Nanobody swaps against an S4 domain protein: working notes

The chemical problem here is a mixed surface. The target is an RNA-binding S4 domain-containing protein from Pseudomonadota, and the site offers a helix carrying positive R91 and R92, a strand with T95 and Q96, and loops where greasy L78 and P60 lie close to acidic D79. A binder has to answer positive charge, negative charge and nonpolar surface within one small footprint.

Target sequence: MSFRPDEAAGPGQRCDVWLFRARLFKSRALAAACITSGAVRVERAGGVQRLSRPAAAIRPGDTLIFMRGGTLVRVTVLDLGARRGPPAEARRLYTQDGPPHAHSD

The binder is a nanobody (VHH), numbered sequentially along the chain as shown.

Starting binder sequence: EVQLVESGGGLVQAGGSLRLSCAASGSISNIHAMGWYRQAPGKQRVVVASITSKGHIVYSNSVKGRFTISRDNAKNTVYLQMNSLKPEDTAVYYCWLVLESGNRYWGQGTQVTVSS

A model of the two together, with the target as the first chain:
Amino acid sequence: MSFRPDEAAGPGQRCDVWLFRARLFKSRALAAACITSGAVRVERAGGVQRLSRPAAAIRPGDTLIFMRGGTLVRVTVLDLGARRGPPAEARRLYTQDGPPHAHSD
Amino acid sequence: EVQLVESGGGLVQAGGSLRLSCAASGSISNIHAMGWYRQAPGKQRVVVASITSKGHIVYSNSVKGRFTISRDNAKNTVYLQMNSLKPEDTAVYYCWLVLESGNRYWGQGTQVTVSS
């Protein structure tokens, strides 16, 4: 059975839900407010777009860009997750672009 | 702690192929995901490909159909087969991994240069 390296775009998840599951925001409401304020961008092939709706779909491979604790954060979605689990489970949902100290601002 | 060692980078003509390898060693618990970033001159680092322990694979659109990621769980090693290389693939390629604990590690990087 051959492995397929490229699958059709899978189901997305609401950005607010995913940010909550990833423990990148303390509540879904806070994530939704951040998205609605225009403070969350998504980088995909072809460019960067600013999200406006909390229900905007995100998918594995998307890079989310937003402010956290005064620092610009870039995280790439690895998995949509099924719930807001403990911190270790949440950290498995994404990877950060590059070593932490390679991009200080 | 965990060390990641990349190999397989180098200089290649456009249209050529390279295979990158990255082996993890040290105090390794179960690995949740492994993958590759790249950073081209003057650009941000971007994810190229990732593979989870359950076999979920993601590619950036710029490499779909040309690059293939795979892993050997017994050796804690991830591979990136890069075919049909283009000058825009020129970058430093970094291996990364995420443990089931949520701890993350990155390699030192390996240079890939594609000349026309």

Structures and binding verdicts alike are computed, the verdicts coming from a predicted score of the interface, and nothing here has been measured. In the starting model, the binder's E100 forms a salt bridge with the target's R92, H32 hydrogen-bonds to the backbone of R92, and W96 rests against L78 and T95. Each mutant below is compared with the incumbent, the best design so far.

1. The first mutant combines S101R and G102F, neighbors in CDR3. It is predicted to bind much more weakly, so the start remains the incumbent. There, S101 only grazes the target's A88, while the backbone of G102 hydrogen-bonds to R91. The model cannot place the mutant reliably, so its new contacts are unknown. One likely problem is that R101 brings more positive charge to an arginine-rich stretch of target.

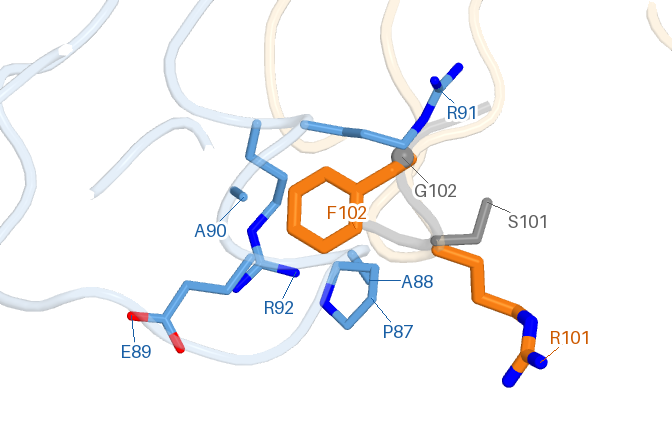
Close-up of S101R and G102F laid onto the earlier pose, old side chains gray and new ones orange, with target residues including A88, R91 and R92 in blue. Here and below, any dashes link polar atoms that lie close in one sampled model; the description keeps to bonds found in a majority of the models.

2. S50G and Y59A, both in CDR2, go in together. This mutant is predicted to bind more tightly and becomes the incumbent. Before the swaps, S50 has slight contact with the target's L78 and Y59 with D6; afterwards neither position holds a steady contact. The pose shifts, and the binder's W106 even loses its packing on G98 and P99. The contacts do not explain the gain, and the swaps cannot be credited separately.

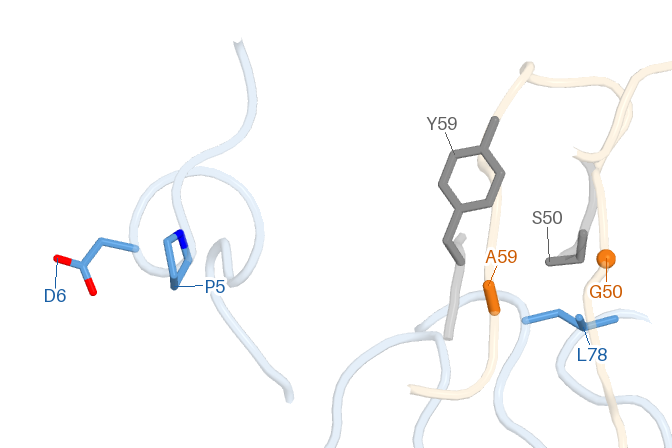
Close-up of S50G and Y59A, with target residues P5, D6 and L78.

3. Next come A33V in CDR1 and L99V in CDR3. The pair is predicted to bind much more weakly, and the incumbent stays. A33 lightly touches the target's L78, and L99 does the same at R92. No trustworthy placement emerges for the mutant. The swaps change size in opposite directions, V33 adding bulk and V99 removing it, so either could disturb the fit.

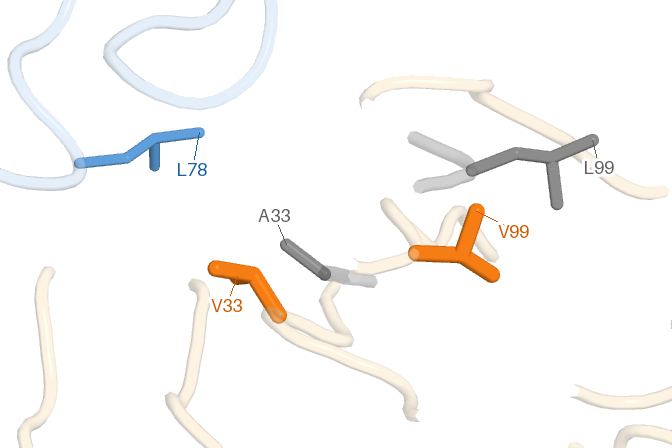
Close-up of A33V and L99V, with target residue L78.

4. Two CDR3 swaps, V98H and G102Q, make up this mutant. Predicted binding is much weaker, and the incumbent is kept. V98 sits at the edge of the target's R91 and R92, and G102 gives its backbone hydrogen bond to R91. The modelled pose is too uncertain to show what replaces these contacts. Both new side chains are larger than the old ones, which may crowd the arginines.

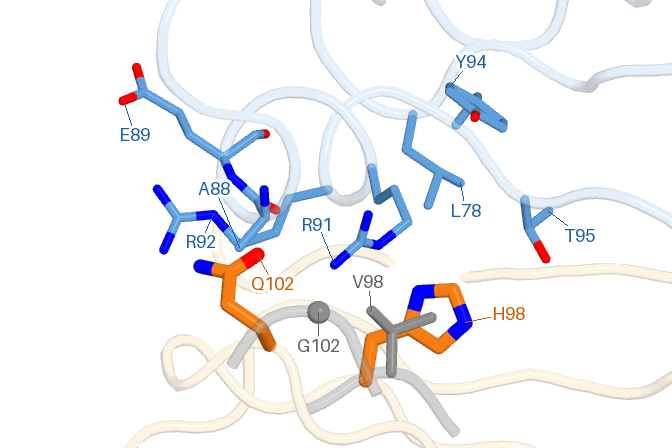
Close-up of V98H and G102Q, with target residues including L78, R91, R92 and Y94.

5. R104Y is a single swap in CDR3. It is predicted to bind more tightly, and Y104 is carried forward. The old R104 hydrogen-bonds to the backbone of the target's R91 and Y94, but its positive charge lies close to that of R91. Y104 keeps the bond to the backbone of Y94, packs against T95 and H103, and uses its own backbone to bond the target's S104. Relief from like charge probably helps. The pose also shifts, and N61 gains a hydrogen bond to the backbone of R44.

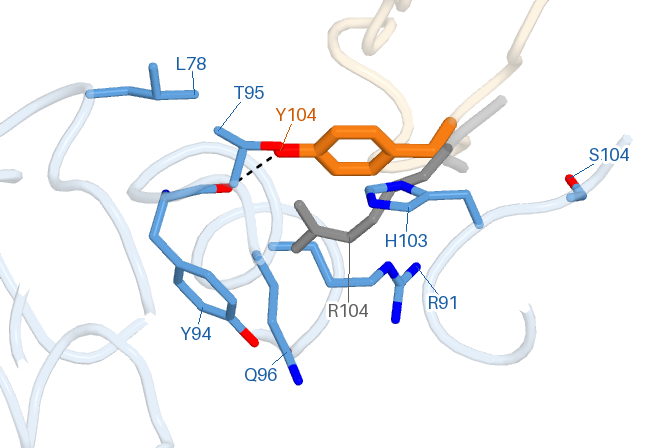
Close-up of R104Y, with target residues including L78, R91, Y94, T95 and H103.

6. W96F and G102L change CDR3 at two points. The mutant is predicted to bind much more weakly, leaving the incumbent in place. W96 covers the target's L78 and T95, while G102 holds R91 through its backbone. The model gives no dependable view of F96 or L102. Phenylalanine has less aromatic surface than tryptophan, which may matter, but G102L could equally be to blame.

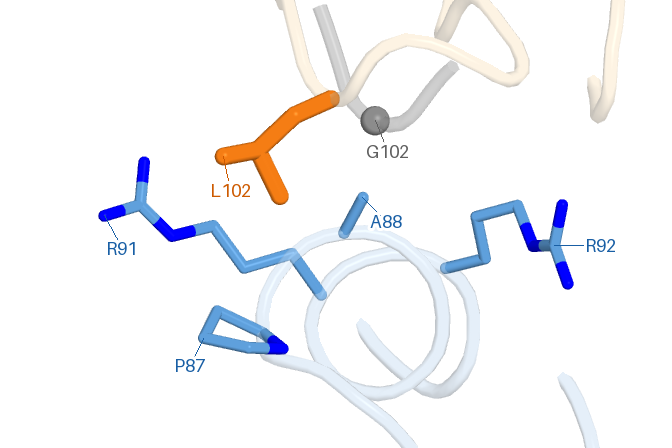
Close-up of G102L, with target residues P87, A88, R91 and R92.

7. Y105G, near the end of CDR3, is tried alone. Predicted binding is weaker, and the incumbent stands. Neither Y105 nor G105 has a steady contact with the target, so any effect is indirect. The pose shifts: Y37 gains contacts with Q96 and D97, while V46 loses D97 and V47 loses T95. Glycine makes a chain more flexible, and a looser loop is one possible cause.

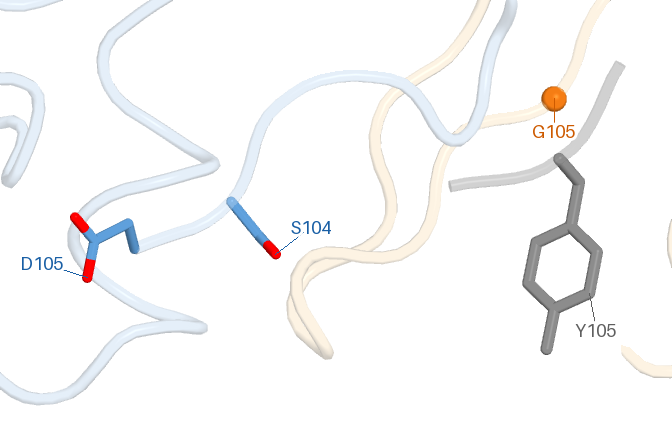
Close-up of Y105G, with target residues S104 and D105.

8. This mutant places tryptophan at two CDR3 positions, G102W and Y104W. It is predicted to bind much more weakly, and neither swap is kept. W102 gains packing on the target's A88, E89 and R92 but gives up the backbone bond to R91. W104 still packs on T95, without the hydrogen bonds Y104 made. Elsewhere, V58 loses P60 and W96 loses T95. The bulk added at 102 may push other contacts aside, though the swaps are not separated.

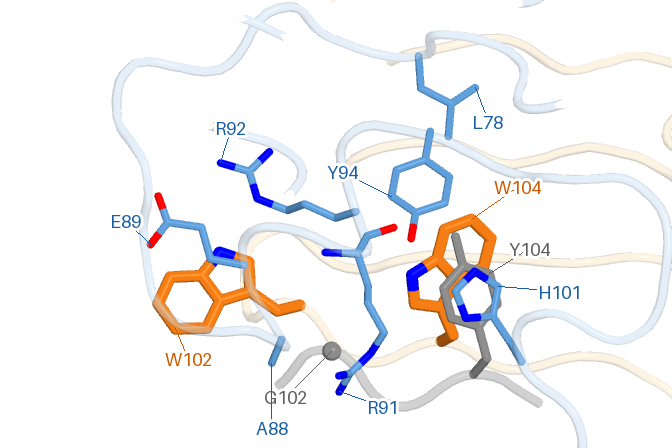
Close-up of G102W and Y104W, with target residues including L78, A88, R91, R92 and Y94.

9. G102R and Y104D are made together in CDR3. The result is predicted to bind more weakly, so the incumbent holds. R102 merely brushes the target's R91, where G102 has a backbone hydrogen bond, and D104 loses every steady contact that Y104 had. Y37 gains packing on T95, but V58 loses P60. R102 sets positive charge near positive charge, a plausible part of the loss.

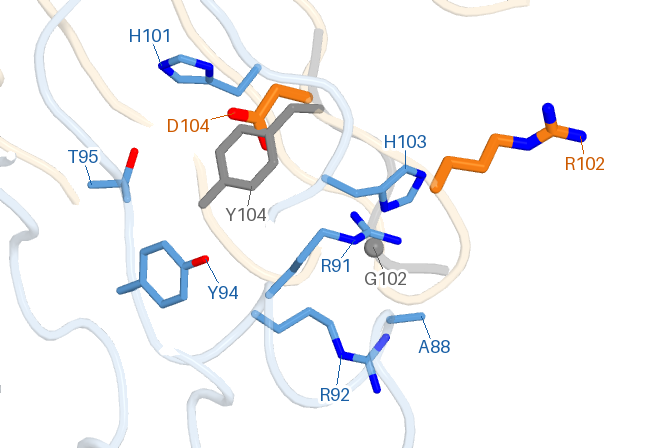
Close-up of G102R and Y104D, with target residues including A88, R91, R92, Y94 and T95.

10. A33S is a lone swap in CDR1. It is predicted to bind much more weakly, and A33 stays. Alanine makes only slight contact with the target's L78, and the mutant's pose is not modelled with confidence. Serine is close to alanine in size but polar, which may suit a greasy neighbor less well. So faint a contact does not account for so large a loss.

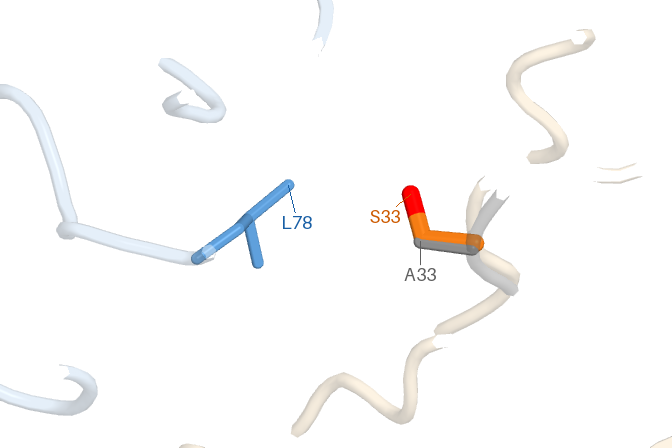
Close-up of A33S laid onto the earlier pose, with target residue L78.

11. H32F in CDR1 is paired with G102Y in CDR3. The mutant is predicted to bind much more weakly, and the incumbent remains. H32 packs on the target's R92 and hydrogen-bonds to its backbone; G102 makes its backbone bond to R91. The mutant's own arrangement is unclear. F32 has no polar group in its side chain to replace histidine's bond, a likely cost, but G102Y prevents a clean verdict.

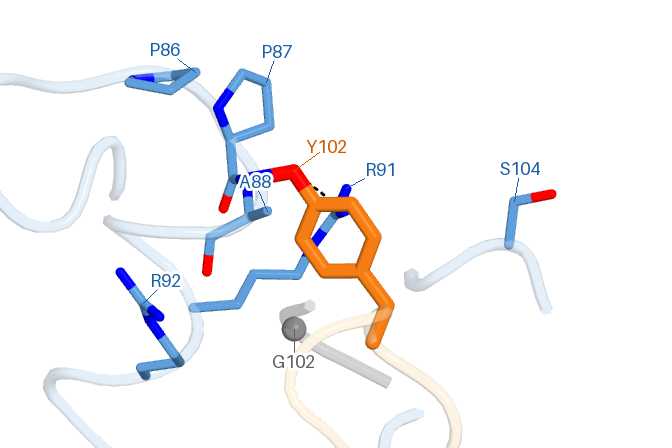
Close-up of G102Y, with target residues including P87, A88, R91 and R92.

12. H32I and L99W come together, in CDR1 and CDR3. Predicted binding falls a long way, much weaker than the incumbent's, which is retained. H32 has the same packing and hydrogen bond at the target's R92, and L99 just reaches that residue. The computed pose is again unreliable. Isoleucine cannot hydrogen-bond through its side chain, which probably hurts, while the much larger W99 may add its own strain.

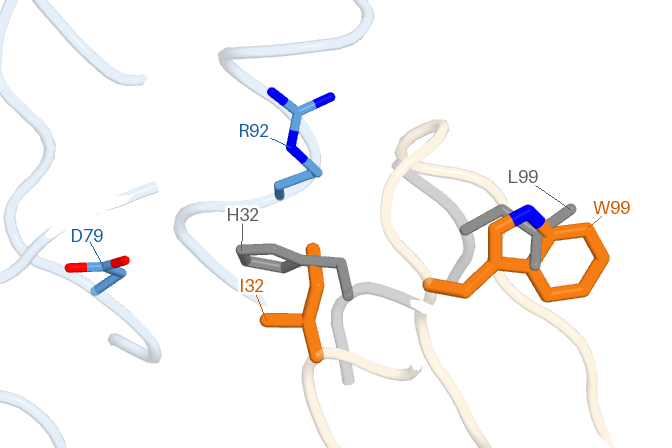
Close-up of H32I and L99W, with target residues D79 and R92.

13. H56F in CDR2 joins Y104W in CDR3. This mutant is predicted to bind more tightly, and it takes over as the incumbent. H56 barely meets the target's P60 and L78, whereas F56 packs on P60. W104 lies against L78 and T95 and hydrogen-bonds to the backbone of R91, in exchange for Y104's bonds to Y94 and S104. W96 loses T95. Greater aromatic surface against nonpolar neighbors is a reasonable explanation, with the credit shared between the swaps.

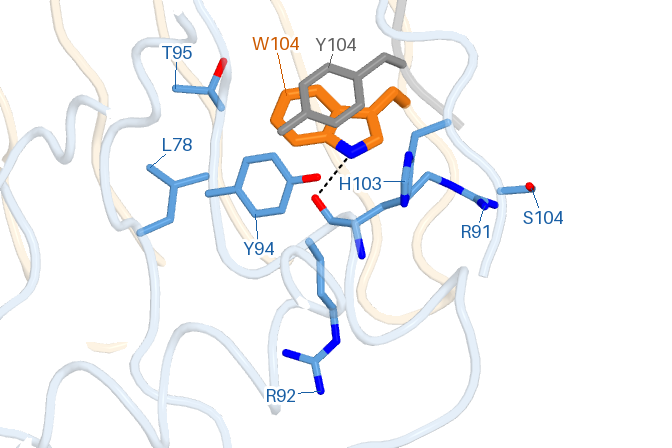
Close-up of Y104W, with target residues including L78, R91, Y94 and T95.

14. L99D and W104L alter CDR3 together. They are predicted to bind more weakly, so W104 and L99 stay. D99 still only skims the target's R92 despite its opposite charge. L104 loses the packing on L78 and T95 and the bond to the backbone of R91, probably because leucine offers less surface than tryptophan and no polar group. The pose shifts; W96 regains T95 and G102 its bond to R91, but H32 loses D79.

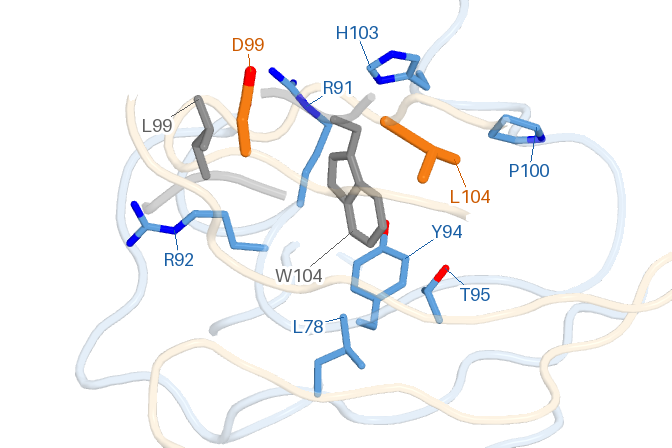
Close-up of L99D and W104L, with target residues including L78, R91, R92 and T95.

15. F56E and E100Y affect CDR2 and CDR3. The pair is predicted to bind much more weakly, and the incumbent is unchanged. F56 packs on the target's P60, and E100 has both a salt bridge and a backbone hydrogen bond with R92. The mutant has no well-defined modelled pose. Tyrosine cannot supply the negative charge that pairs with R92, a likely loss, though F56E may contribute.

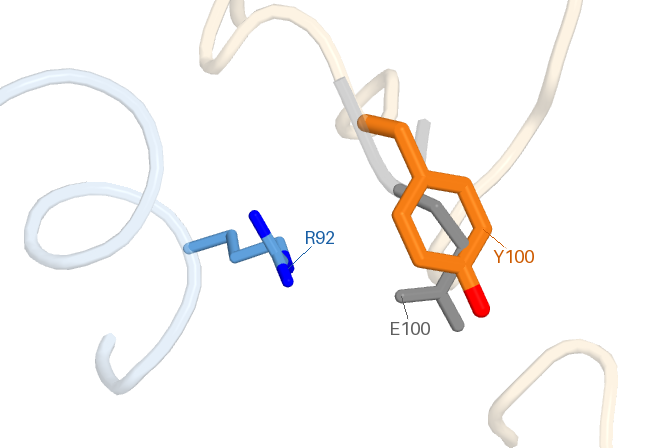
Close-up of E100Y, with target residue R92.

16. F56S and G102N are swapped at once. The mutant is predicted to bind much more weakly, and both old residues are retained. In this incumbent, F56 covers the target's P60, while G102 has only slight contact with A88, R91 and R92. The new contacts cannot be read from so uncertain a model. Serine is small and polar, so it probably covers P60 poorly; the share due to N102 is unknown.

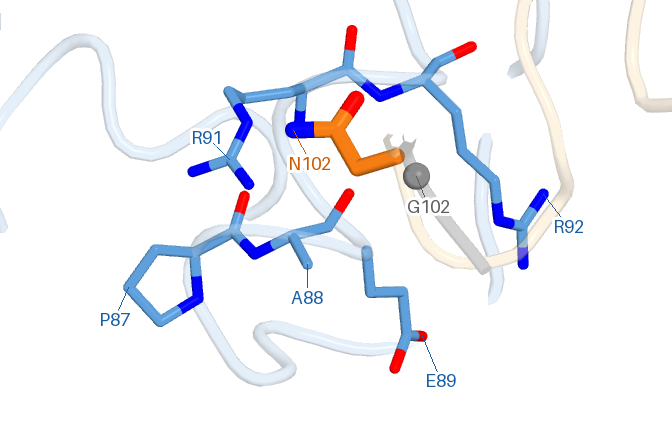
Close-up of G102N laid onto the earlier pose, with target residues including A88, R91 and R92.

17. H32Y and F56W replace one ring with another in CDR1 and CDR2. The mutant is predicted to bind more weakly, and the incumbent survives. W56 keeps the packing on the target's P60. Y32 keeps D79 and still packs on R92 but loses its hydrogen bonds there, and E100 loses its salt bridge with R92. Weaker polar contact at R92 is the likeliest reason, despite new contacts from K54 to D79 and from the backbone of G102 to R91.

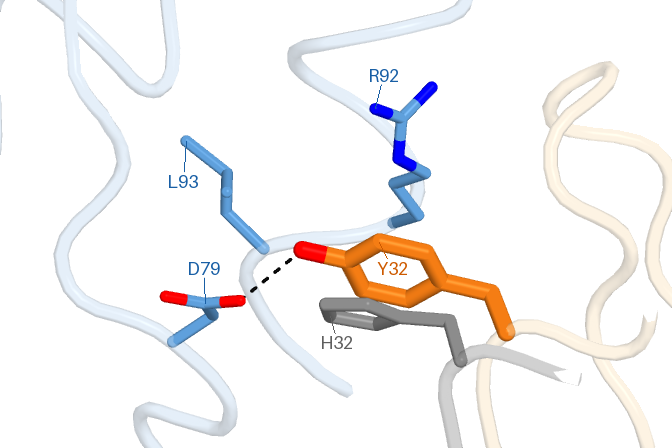
Close-up of H32Y, with target residues D79, R92 and L93.

18. W96F returns in CDR3, this time alone. It is predicted to bind more weakly, so W96 stays. Tryptophan packs on the target's L78, and F96 has no steady contact at all. W104 also loses L78, and H32 its hydrogen bond to D79, while Y37 gains one to the backbone of Q96. The smaller ring probably leaves L78 less well covered.

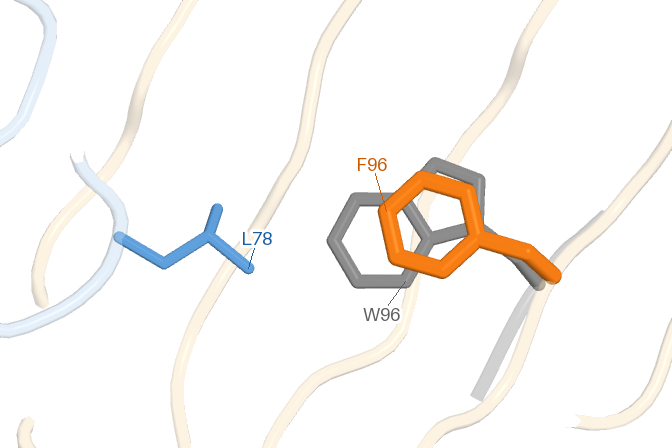
Close-up of W96F, with target residue L78.

19. V98L is a single swap in CDR3. Predicted binding is weaker, and V98 is kept. Both valine and leucine pack on the target's R92, and G102 even gains its backbone bond to R91. Against that, H32 loses its hydrogen bond to D79. Leucine's extra bulk may disturb the neighboring fit.

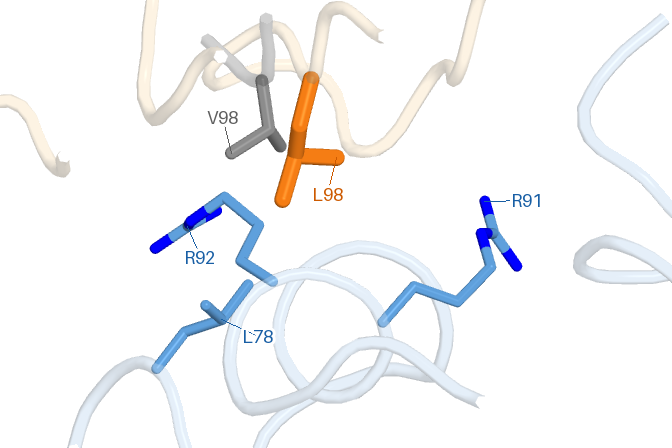
Close-up of V98L, with target residues L78, R91 and R92.

The best design overall is the mutant from paragraph 13, which carries S50G, H56F, Y59A and R104W relative to the start. It is predicted to bind much more tightly than the start, with moderate confidence in its modelled interface.

Final binder sequence: EVQLVESGGGLVQAGGSLRLSCAASGSISNIHAMGWYRQAPGKQRVVVAGITSKGFIVASNSVKGRFTISRDNAKNTVYLQMNSLKPEDTAVYYCWLVLESGNWYWGQGTQVTVSS

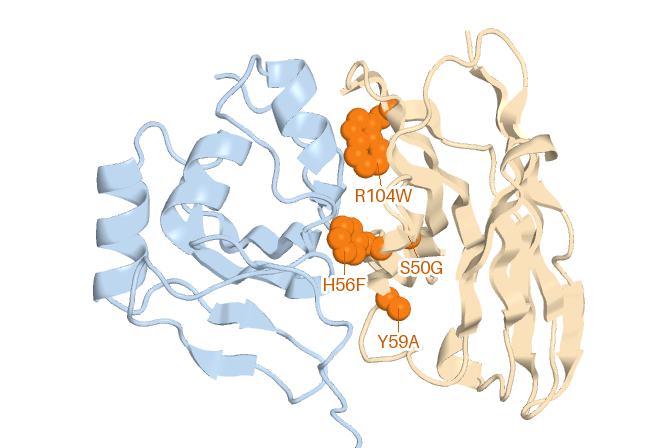
The whole final complex, target pale blue and binder pale orange, with the side chains that differ from the start as orange spheres.

What this target wants from a binder, as far as the predictions show, is charge and hydrogen bonding at R92 and D79, with broad aromatic surface at L78, T95 and P60. E100 supplies the negative charge for R92; its one replacement, tyrosine, fares badly, though alongside F56E. At 32, the predictions favor histidine, which reaches both R92 and D79. Phenylalanine, isoleucine and tyrosine all do worse there, each with a second swap.

Position 104 favors a large aromatic side chain. Tyrosine alone improves on arginine, and tryptophan does well beside H56F but not beside G102W; aspartate and leucine lose the contacts. W96 is best left alone, since phenylalanine by itself weakens predicted binding. At 56, an aromatic ring suits P60, while glutamate and serine appear only in failing pairs.

Position 102 favors glycine: every larger side chain tried there comes with weaker predicted binding, although always beside another swap. Its backbone bond to R91 is not enough by itself, since it also appears in mutants that lose ground. A33, V98 and Y105 each suffer from a single swap, so they too are best kept, even where direct contact is slight or absent. Above all, avoid extra positive charge near R91 and R92, and avoid trading away the contacts at R92, D79 and L78 for new ones at the edge.